Scientist: A phenylalanine sits on a helix of our target, the stress response translation initiation inhibitor YciH from Opitutae, within a site formed by helix and strand residues. Facing it is a 79-residue minibinder.

The target sequence is: MGRVEIRREKAGRGGKTVTTLQAFATHLPQSQLERLCYDLKKHCACGGTRKERTIELQGDVRERAFAFLLQRGFAPVRSGG

The binder starts as: HHHHVTPEQRRDRNLALKAMTQYLRKKRKELQAMPKISSEGRSFMRDIVAQFRDLAEEYPDSPYAKELKEAIKEVEALL

Predicted complex (target, then binder):
Amino acid sequence: MGRVEIRREKAGRGGKTVTTLQAFATHLPQSQLERLCYDLKKHCACGGTRKERTIELQGDVRERAFAFLLQRGFAPVRSGG
Amino acid sequence: HHHHVTPEQRRDRNLALKAMTQYLRKKRKELQAMPKISSEGRSFMRDIVAQFRDLAEEYPDSPYAKELKEAIKEVEALL
Repeated sequence: MGRVEIRREKAGRGGKTVTTLQAFATHLPQSQLERLCYDLKKHCACGGTRKERTIELQGDVRERAFAFLLQRGFAPVRSGG
Repeated sequence: HHHHVTPEQRRDRNLALKAMTQYLRKKRKELQAMPKISSEGRSFMRDIVAQFRDLAEEYPDSPYAKELKEAIKEVEALL
């Protein structure tokens, strides 16, 4: 399944915390990313959206996303610290 | 900086550490079954192990950090 980068970011000028998943392996089709986004929102109990190959989850849910991604066979990597 | 964790944050961290251990133990079985590990596969696993070691050291009070460190050593022995 490959690497995926996980980042905690401030969204827009309002500064809301989001967890961003990006840099998915290029062989993963967008239909799998759409399904992953749906499953992540349910697992993390949060809102979120997908824009092309980026998944954005509301709040700081890095640990929950990390665990879920590992269980799905991804190699998640924390970016920026 | 973070000086205290909530019970929910502690639970989430413990689940992540446990998932890391399970992932490495599965990878150890896969690596043991391979006649030869490619240089790309070795580099990939070294990067994963390094990150997991850093994360285990961030949560030294977790009972799952010790088990993760053991799984890290098991995988490193194959690289």

How should I read the mutants?

Colleague: Every structure and outcome here is a computed prediction, with no experiment behind it. All mutations are in the binder, and each mutant is compared with the parent sequence, meaning the best design so far. That phenylalanine is the target's Phe66.

Scientist: What does E58A do?

Colleague: Predicted affinity falls sharply. Glu58, on binder helix 2, forms a salt bridge with target Arg78. Alanine cannot pair with that positive charge, and the mutant has no reliable modelled placement.

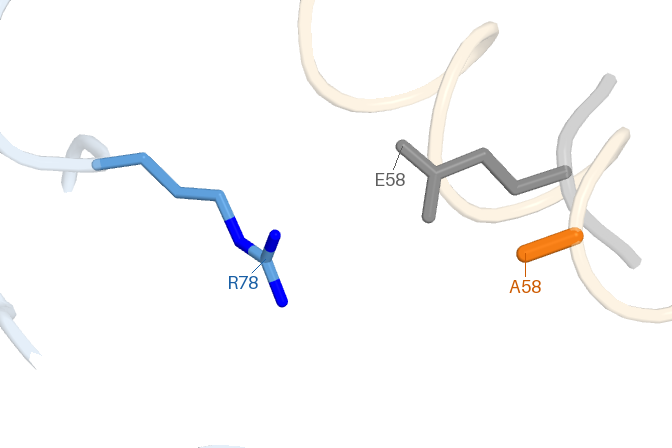
E58A is shown by target Arg78, with the old side chain gray, the new one orange and the target's residues blue. Here and below, any dashes link polar atoms that lie close in one sampled model; the text goes by what most predictions agree on, which may be fewer bonds.

Scientist: And A16L?

Colleague: It comes out ahead in the prediction and becomes the parent sequence. Ala16, on binder helix 1, only grazes the target, whereas leucine rests against target Glu63, Phe66 and Ala67. Binder Met20 loses its contact with Phe66, but the larger hydrophobic side chain probably fills space that alanine leaves empty.

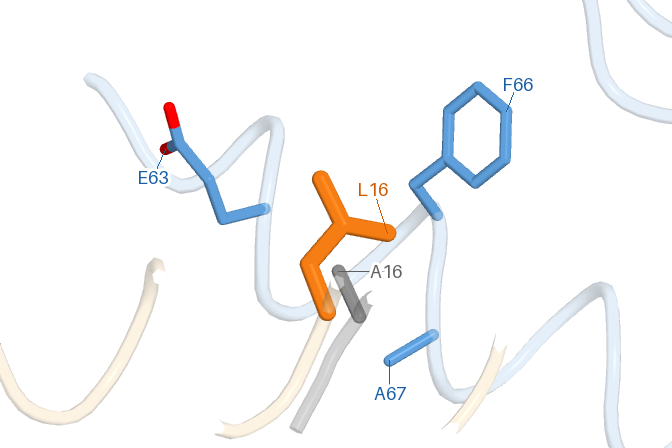
A16L appears with target Glu63, Phe66 and Ala67.

Scientist: How does E58L fare?

Colleague: Predicted affinity is about unchanged, so the parent sequence stays. The bridge to target Arg78 goes, and leucine makes no lasting contact. That bridge therefore seems dispensable here. The contacts don't explain why alanine fares so much worse, though that mutant also lacks Leu16.

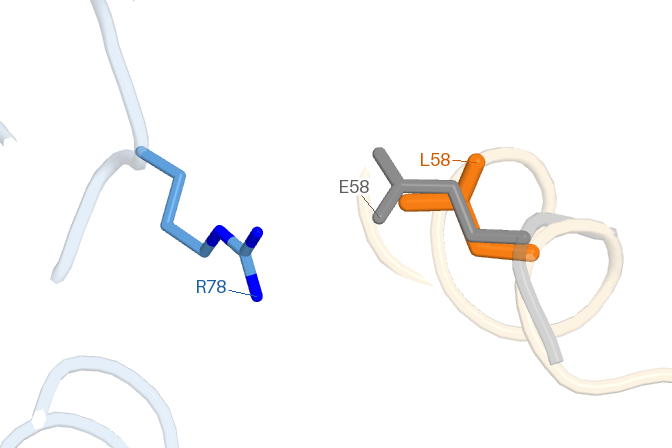
E58L is drawn beside target Arg78.

Scientist: What about Y23L+L55H+E58Q?

Colleague: It is predicted to bind far more weakly, with no dependable docking. In the parent sequence, Tyr23 lies against target Leu70, Leu55 against target Phe66 and Arg78, and Glu58 pairs with that arginine. Both binding helices change together, so no single mutation can be blamed.

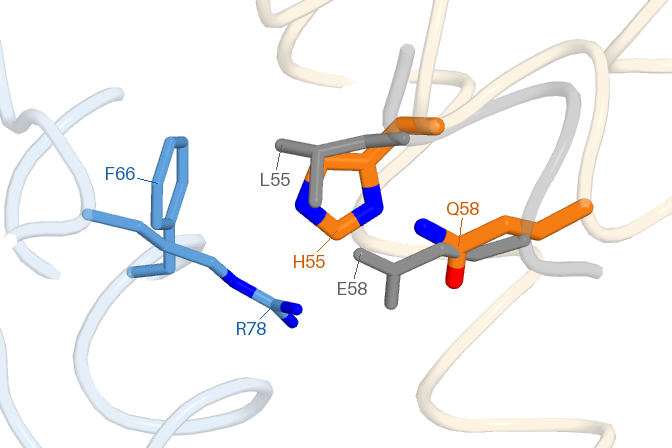
L55H and E58Q are shown with target Phe66 and Arg78.

Scientist: And D12A+L15K+F44A?

Colleague: This mutant comes out far behind in the prediction. Binder Ala12 still touches target Arg64 but loses the salt bridge, Lys15 only brushes target Ala67 where leucine packs, and Ala44 gives up phenylalanine's contacts with target Arg3 and Ala75. Salt bridges from binder Glu8 and Asp47 vanish too. The losses plausibly add up.

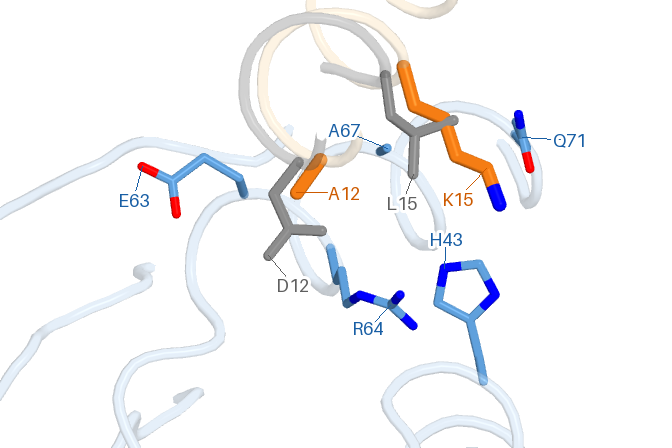
D12A and L15K appear with target His43, Glu63, Arg64, Ala67 and Gln71.

Scientist: What happens with L15I+A65V?

Colleague: Predicted affinity rises, and both mutations carry forward. Binder Ile15 touches target Ala67 more lightly than leucine does, while position 65, on binder helix 3, has no stable target contact before or after. The contacts don't account for the gain.

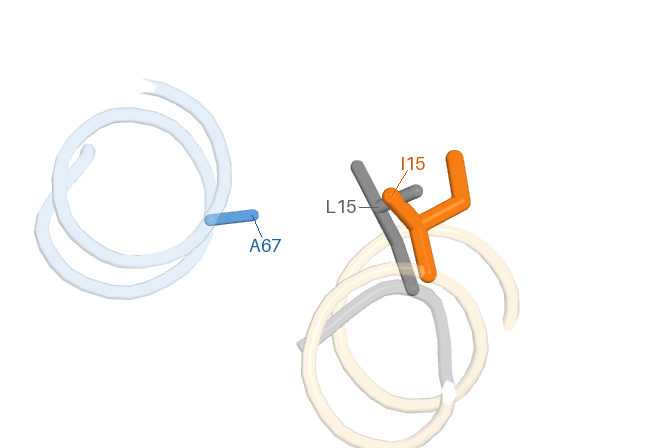
L15I is drawn beside target Ala67.

Scientist: And D12N+R13H+S43K?

Colleague: It is predicted to bind more tightly, so all three join the parent sequence. Binder Asn12 hydrogen bonds to target Arg64 in place of a salt bridge. Binder His13 gains packing against target Glu63, as does Tyr59 in a binder loop, while position 43 stays out of steady contact. Binder Glu8, Leu16 and Phe44 lose contacts with target Arg64, Ala67 and Arg3, respectively. A closer fit around Glu63 may outweigh that, but no mutation is isolated.

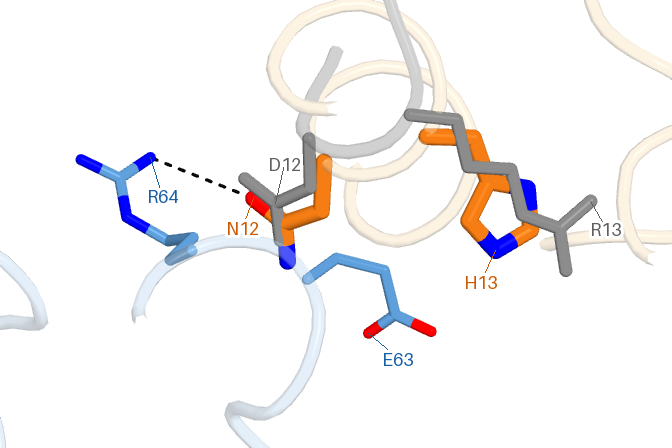
D12N and R13H are shown with target Glu63 and Arg64.

Scientist: What does L16S do?

Colleague: It is expected to reduce affinity greatly. Small, polar serine only skims target Glu63 and Phe66, and binder Asn12 and His13 lose their holds on target Arg64 and Glu63. New contacts elsewhere, including binder Met20 with Phe66, don't compensate. Leucine's bulk seems to seat this stretch of helix 1.

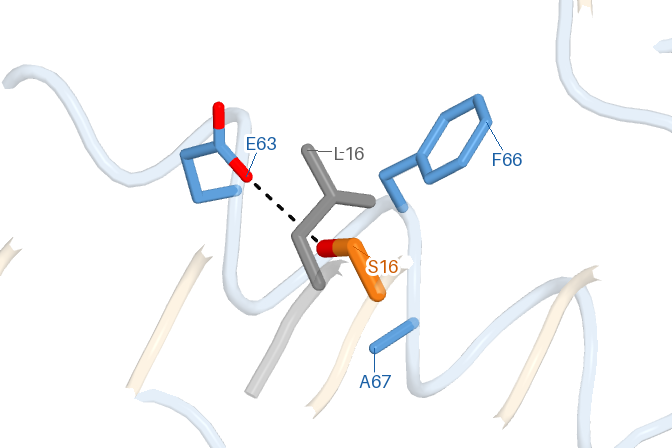
L16S appears with target Glu63, Phe66 and Ala67.

Scientist: How about H13N+I15R+F44M?

Colleague: Predicted affinity drops steeply, and no convincing complex emerges. The mutations replace binder His13 against target Glu63, Ile15 near target Arg64 and Ala67, and Phe44 against target Ala75. The new arginine might repel Arg64, though any of the three could be responsible.

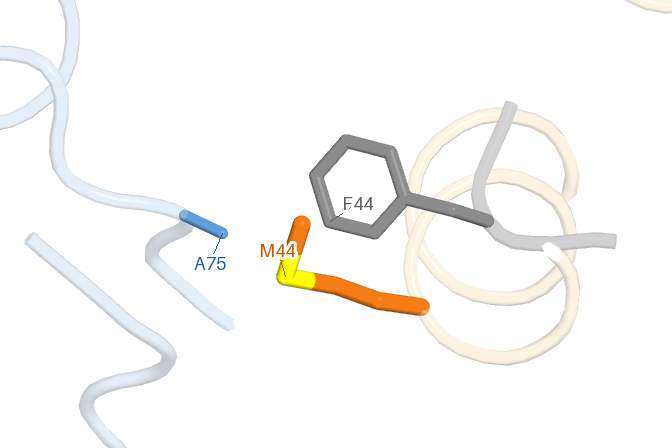
F44M is drawn beside target Ala75.

Scientist: And Q51H+L55D?

Colleague: The pair lands far behind in the prediction. Gln51, on binder helix 2, lies against target Phe66 and Val77 and hydrogen bonds to the strand backbone at target Pro76 and Arg78. Histidine keeps only the Val77 contact. Binder Asp55 gains a salt bridge to Arg78 but leaves Phe66. One charge pair apparently cannot replace the lost packing and hydrogen bonds.

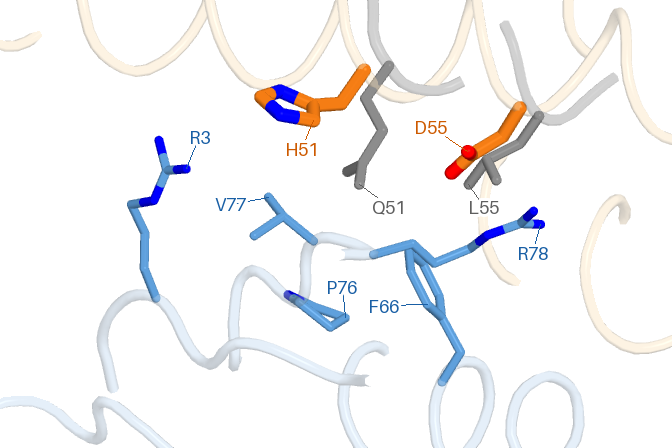
Q51H and L55D appear with target Arg3, Phe66, Pro76, Val77 and Arg78.

Scientist: What about L55E alone?

Colleague: It is predicted to bind much more weakly. Glutamate pairs with target Arg78 but loses leucine's contact with target Phe66. Binder Glu58 loses its own bridge to Arg78, and binder Tyr59 leaves target Glu63. This suggests that covering the aromatic ring with a nonpolar side chain matters more than matching the nearby charge.

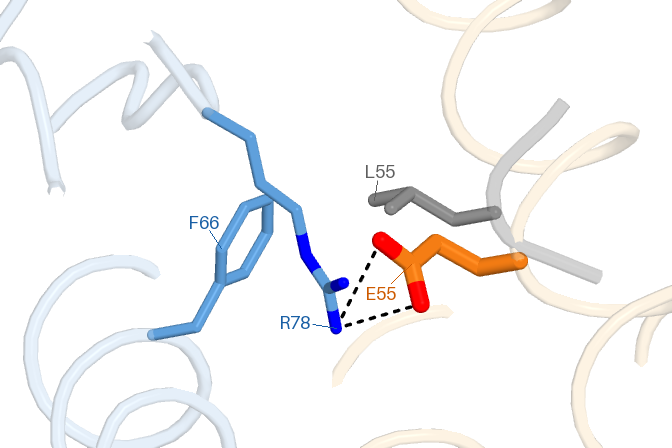
L55E is shown with target Phe66 and Arg78.

Scientist: And Y23R+Q51F+E58W?

Colleague: Predicted affinity falls a long way, and the binder's placement becomes uncertain. Phenylalanine cannot make glutamine's hydrogen bonds to the target backbone, arginine puts a charge where tyrosine meets target Leu70, and tryptophan cannot form a salt bridge with target Arg78. Their shares can't be separated.

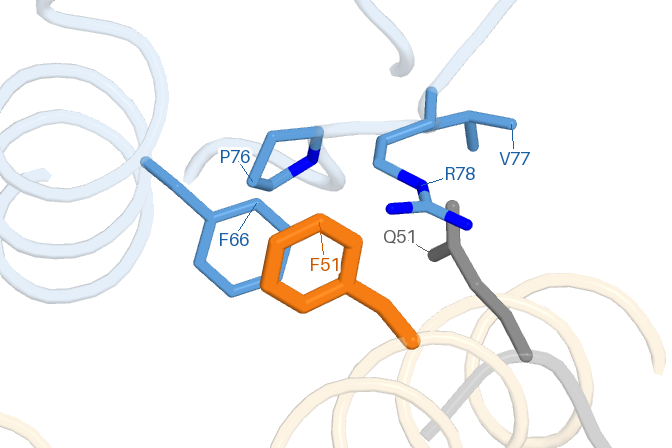
Q51F is drawn with target Phe66, Pro76, Val77 and Arg78.

Scientist: How does A19N+M20I+E58W do?

Colleague: It trails far behind in the prediction, without a trustworthy binding arrangement. In the parent sequence, Ala19 sits against target Ala67, Met20 against target Leu70, and Glu58 bridges to target Arg78. A larger polar residue and a branched one may fit the target helix poorly, but the tryptophan could also contribute.

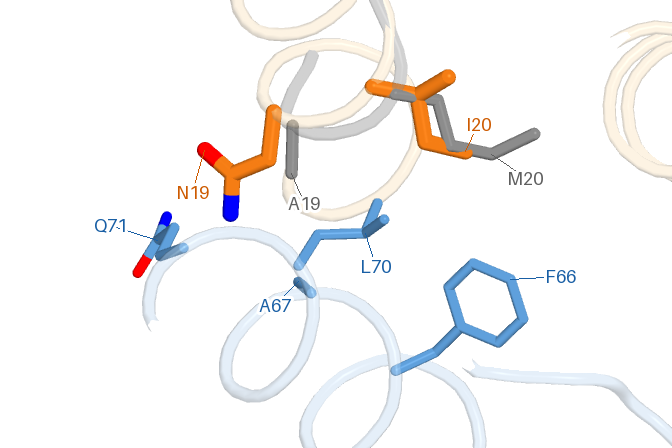
A19N and M20I are laid onto the earlier design's pose beside target Phe66, Ala67, Leu70 and Gln71.

Scientist: And L55M?

Colleague: Predicted affinity holds about level, and the parent sequence keeps leucine. Methionine makes the same contacts with target Phe66 and Arg78, which fits a position that needs a hydrophobic side chain of roughly this size.

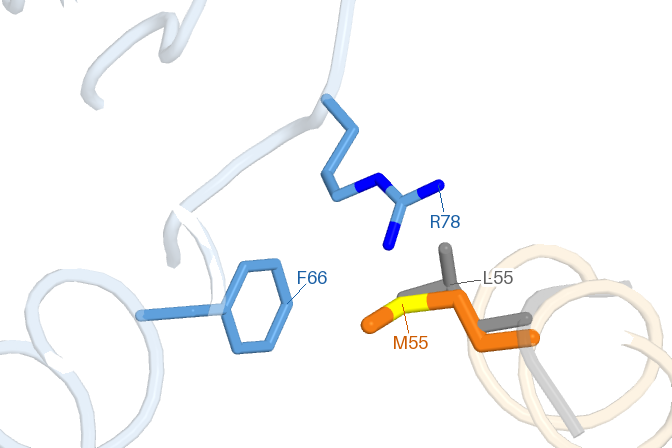
L55M appears with target Phe66 and Arg78.

Scientist: What about A19T+L55K?

Colleague: The pair is expected to reduce affinity severely, and no reliable complex is modelled. Threonine adds a branch where alanine meets target Ala67, and lysine puts a positive charge where leucine meets target Phe66 and Arg78. Crowding, repulsion or both may be at work.

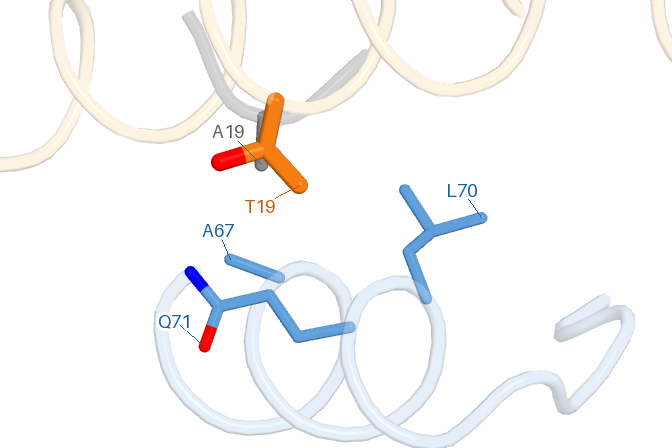
A19T is shown with target Ala67, Leu70 and Gln71.

Scientist: And A19Y?

Colleague: It is predicted to bind far more weakly. Tyrosine keeps the contact with target Ala67 and reaches target Gln71, but binder Met20 comes off target Leu70. The ring probably disturbs the close fit between helices that alanine allows.

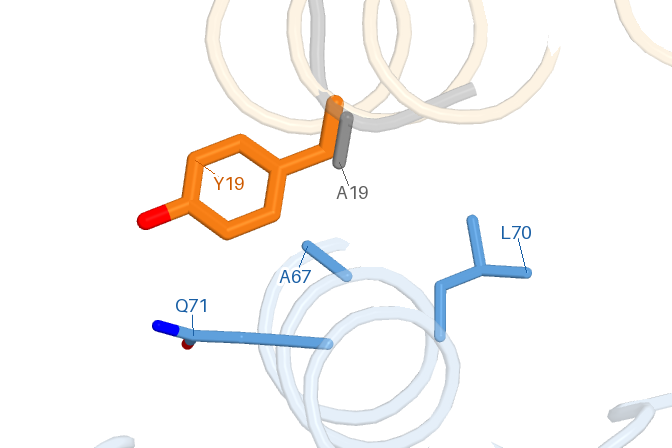
A19Y is drawn with target Ala67, Leu70 and Gln71.

Scientist: What does Q51W do?

Colleague: Predicted affinity plunges, leaving no credible docking. Glutamine's slim amide can both donate and accept hydrogen bonds at the backbone of target Pro76 and Arg78. Tryptophan cannot do both, and is likely too bulky beside target Phe66 and Val77.

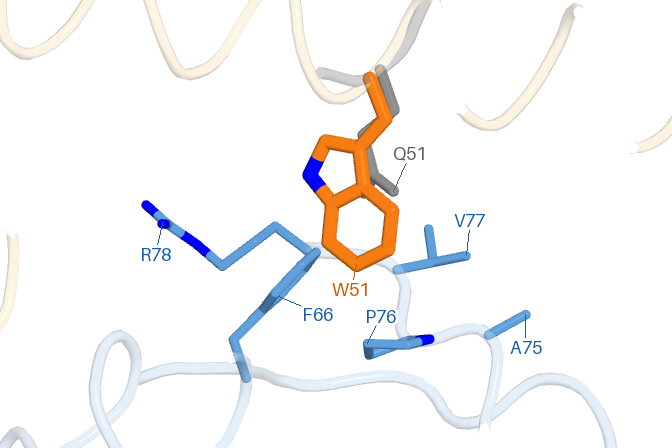
Q51W is laid onto the earlier design's pose beside target Phe66, Ala75, Pro76, Val77 and Arg78.

Scientist: And L16R?

Colleague: It comes out far behind in the prediction, with no well-defined placement. Leucine nestles against target Glu63 and Phe66. Arginine could in principle pair with the glutamate, but burying a long, charged side chain beside the ring probably costs too much.

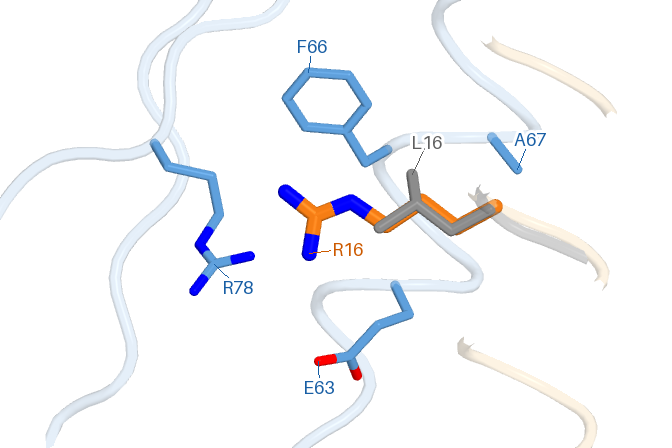
L16R is laid onto the earlier design's pose beside target Glu63, Phe66, Ala67 and Arg78.

Scientist: Which design is best overall?

Colleague: The one carrying D12N+R13H+L15I+A16L+S43K+A65V. It comes out far ahead of the start in the prediction, with a confidently modelled interface.

Its sequence is: HHHHVTPEQRRNHNILLKAMTQYLRKKRKELQAMPKISSEGRKFMRDIVAQFRDLAEEYPDSPYVKELKEAIKEVEALL

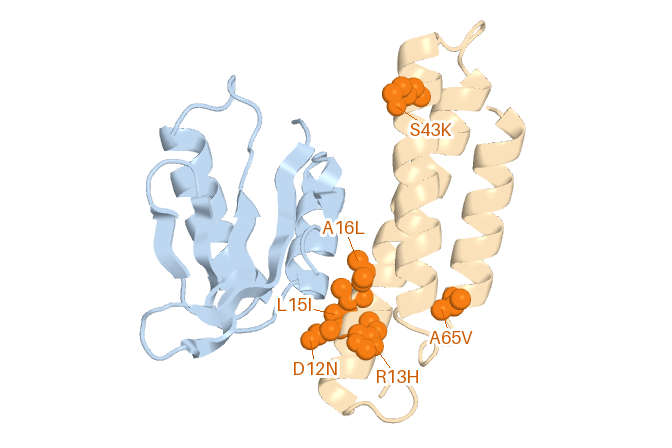
The whole final complex shows the target in pale blue, the binder in pale orange and side chains that differ from the start as orange spheres.

Scientist: So what does this target want from a binder?

Colleague: The predictions favor hydrophobic cover over target Phe66 and Leu70, supplied by binder Leu16, Met20, Tyr23, Phe52 and either leucine or methionine at 55. They favor a small alanine at binder position 19 against target Ala67, and glutamine at 51 to hydrogen bond with the target's strand backbone.

Around that core, binder Asn12 meets target Arg64, binder His13 meets target Glu63, binder Phe44 rests on target Ala75, and binder Tyr59 hydrogen bonds to target Glu63 and Arg78, though their separate contributions are unknown. Binder position 58 accepts glutamate or leucine, while alanine fares badly in the starting design.

The predictions disfavor serine or arginine at binder position 16, bulky rings at 19 or 51, and charge at 55, even when it brings a new salt bridge.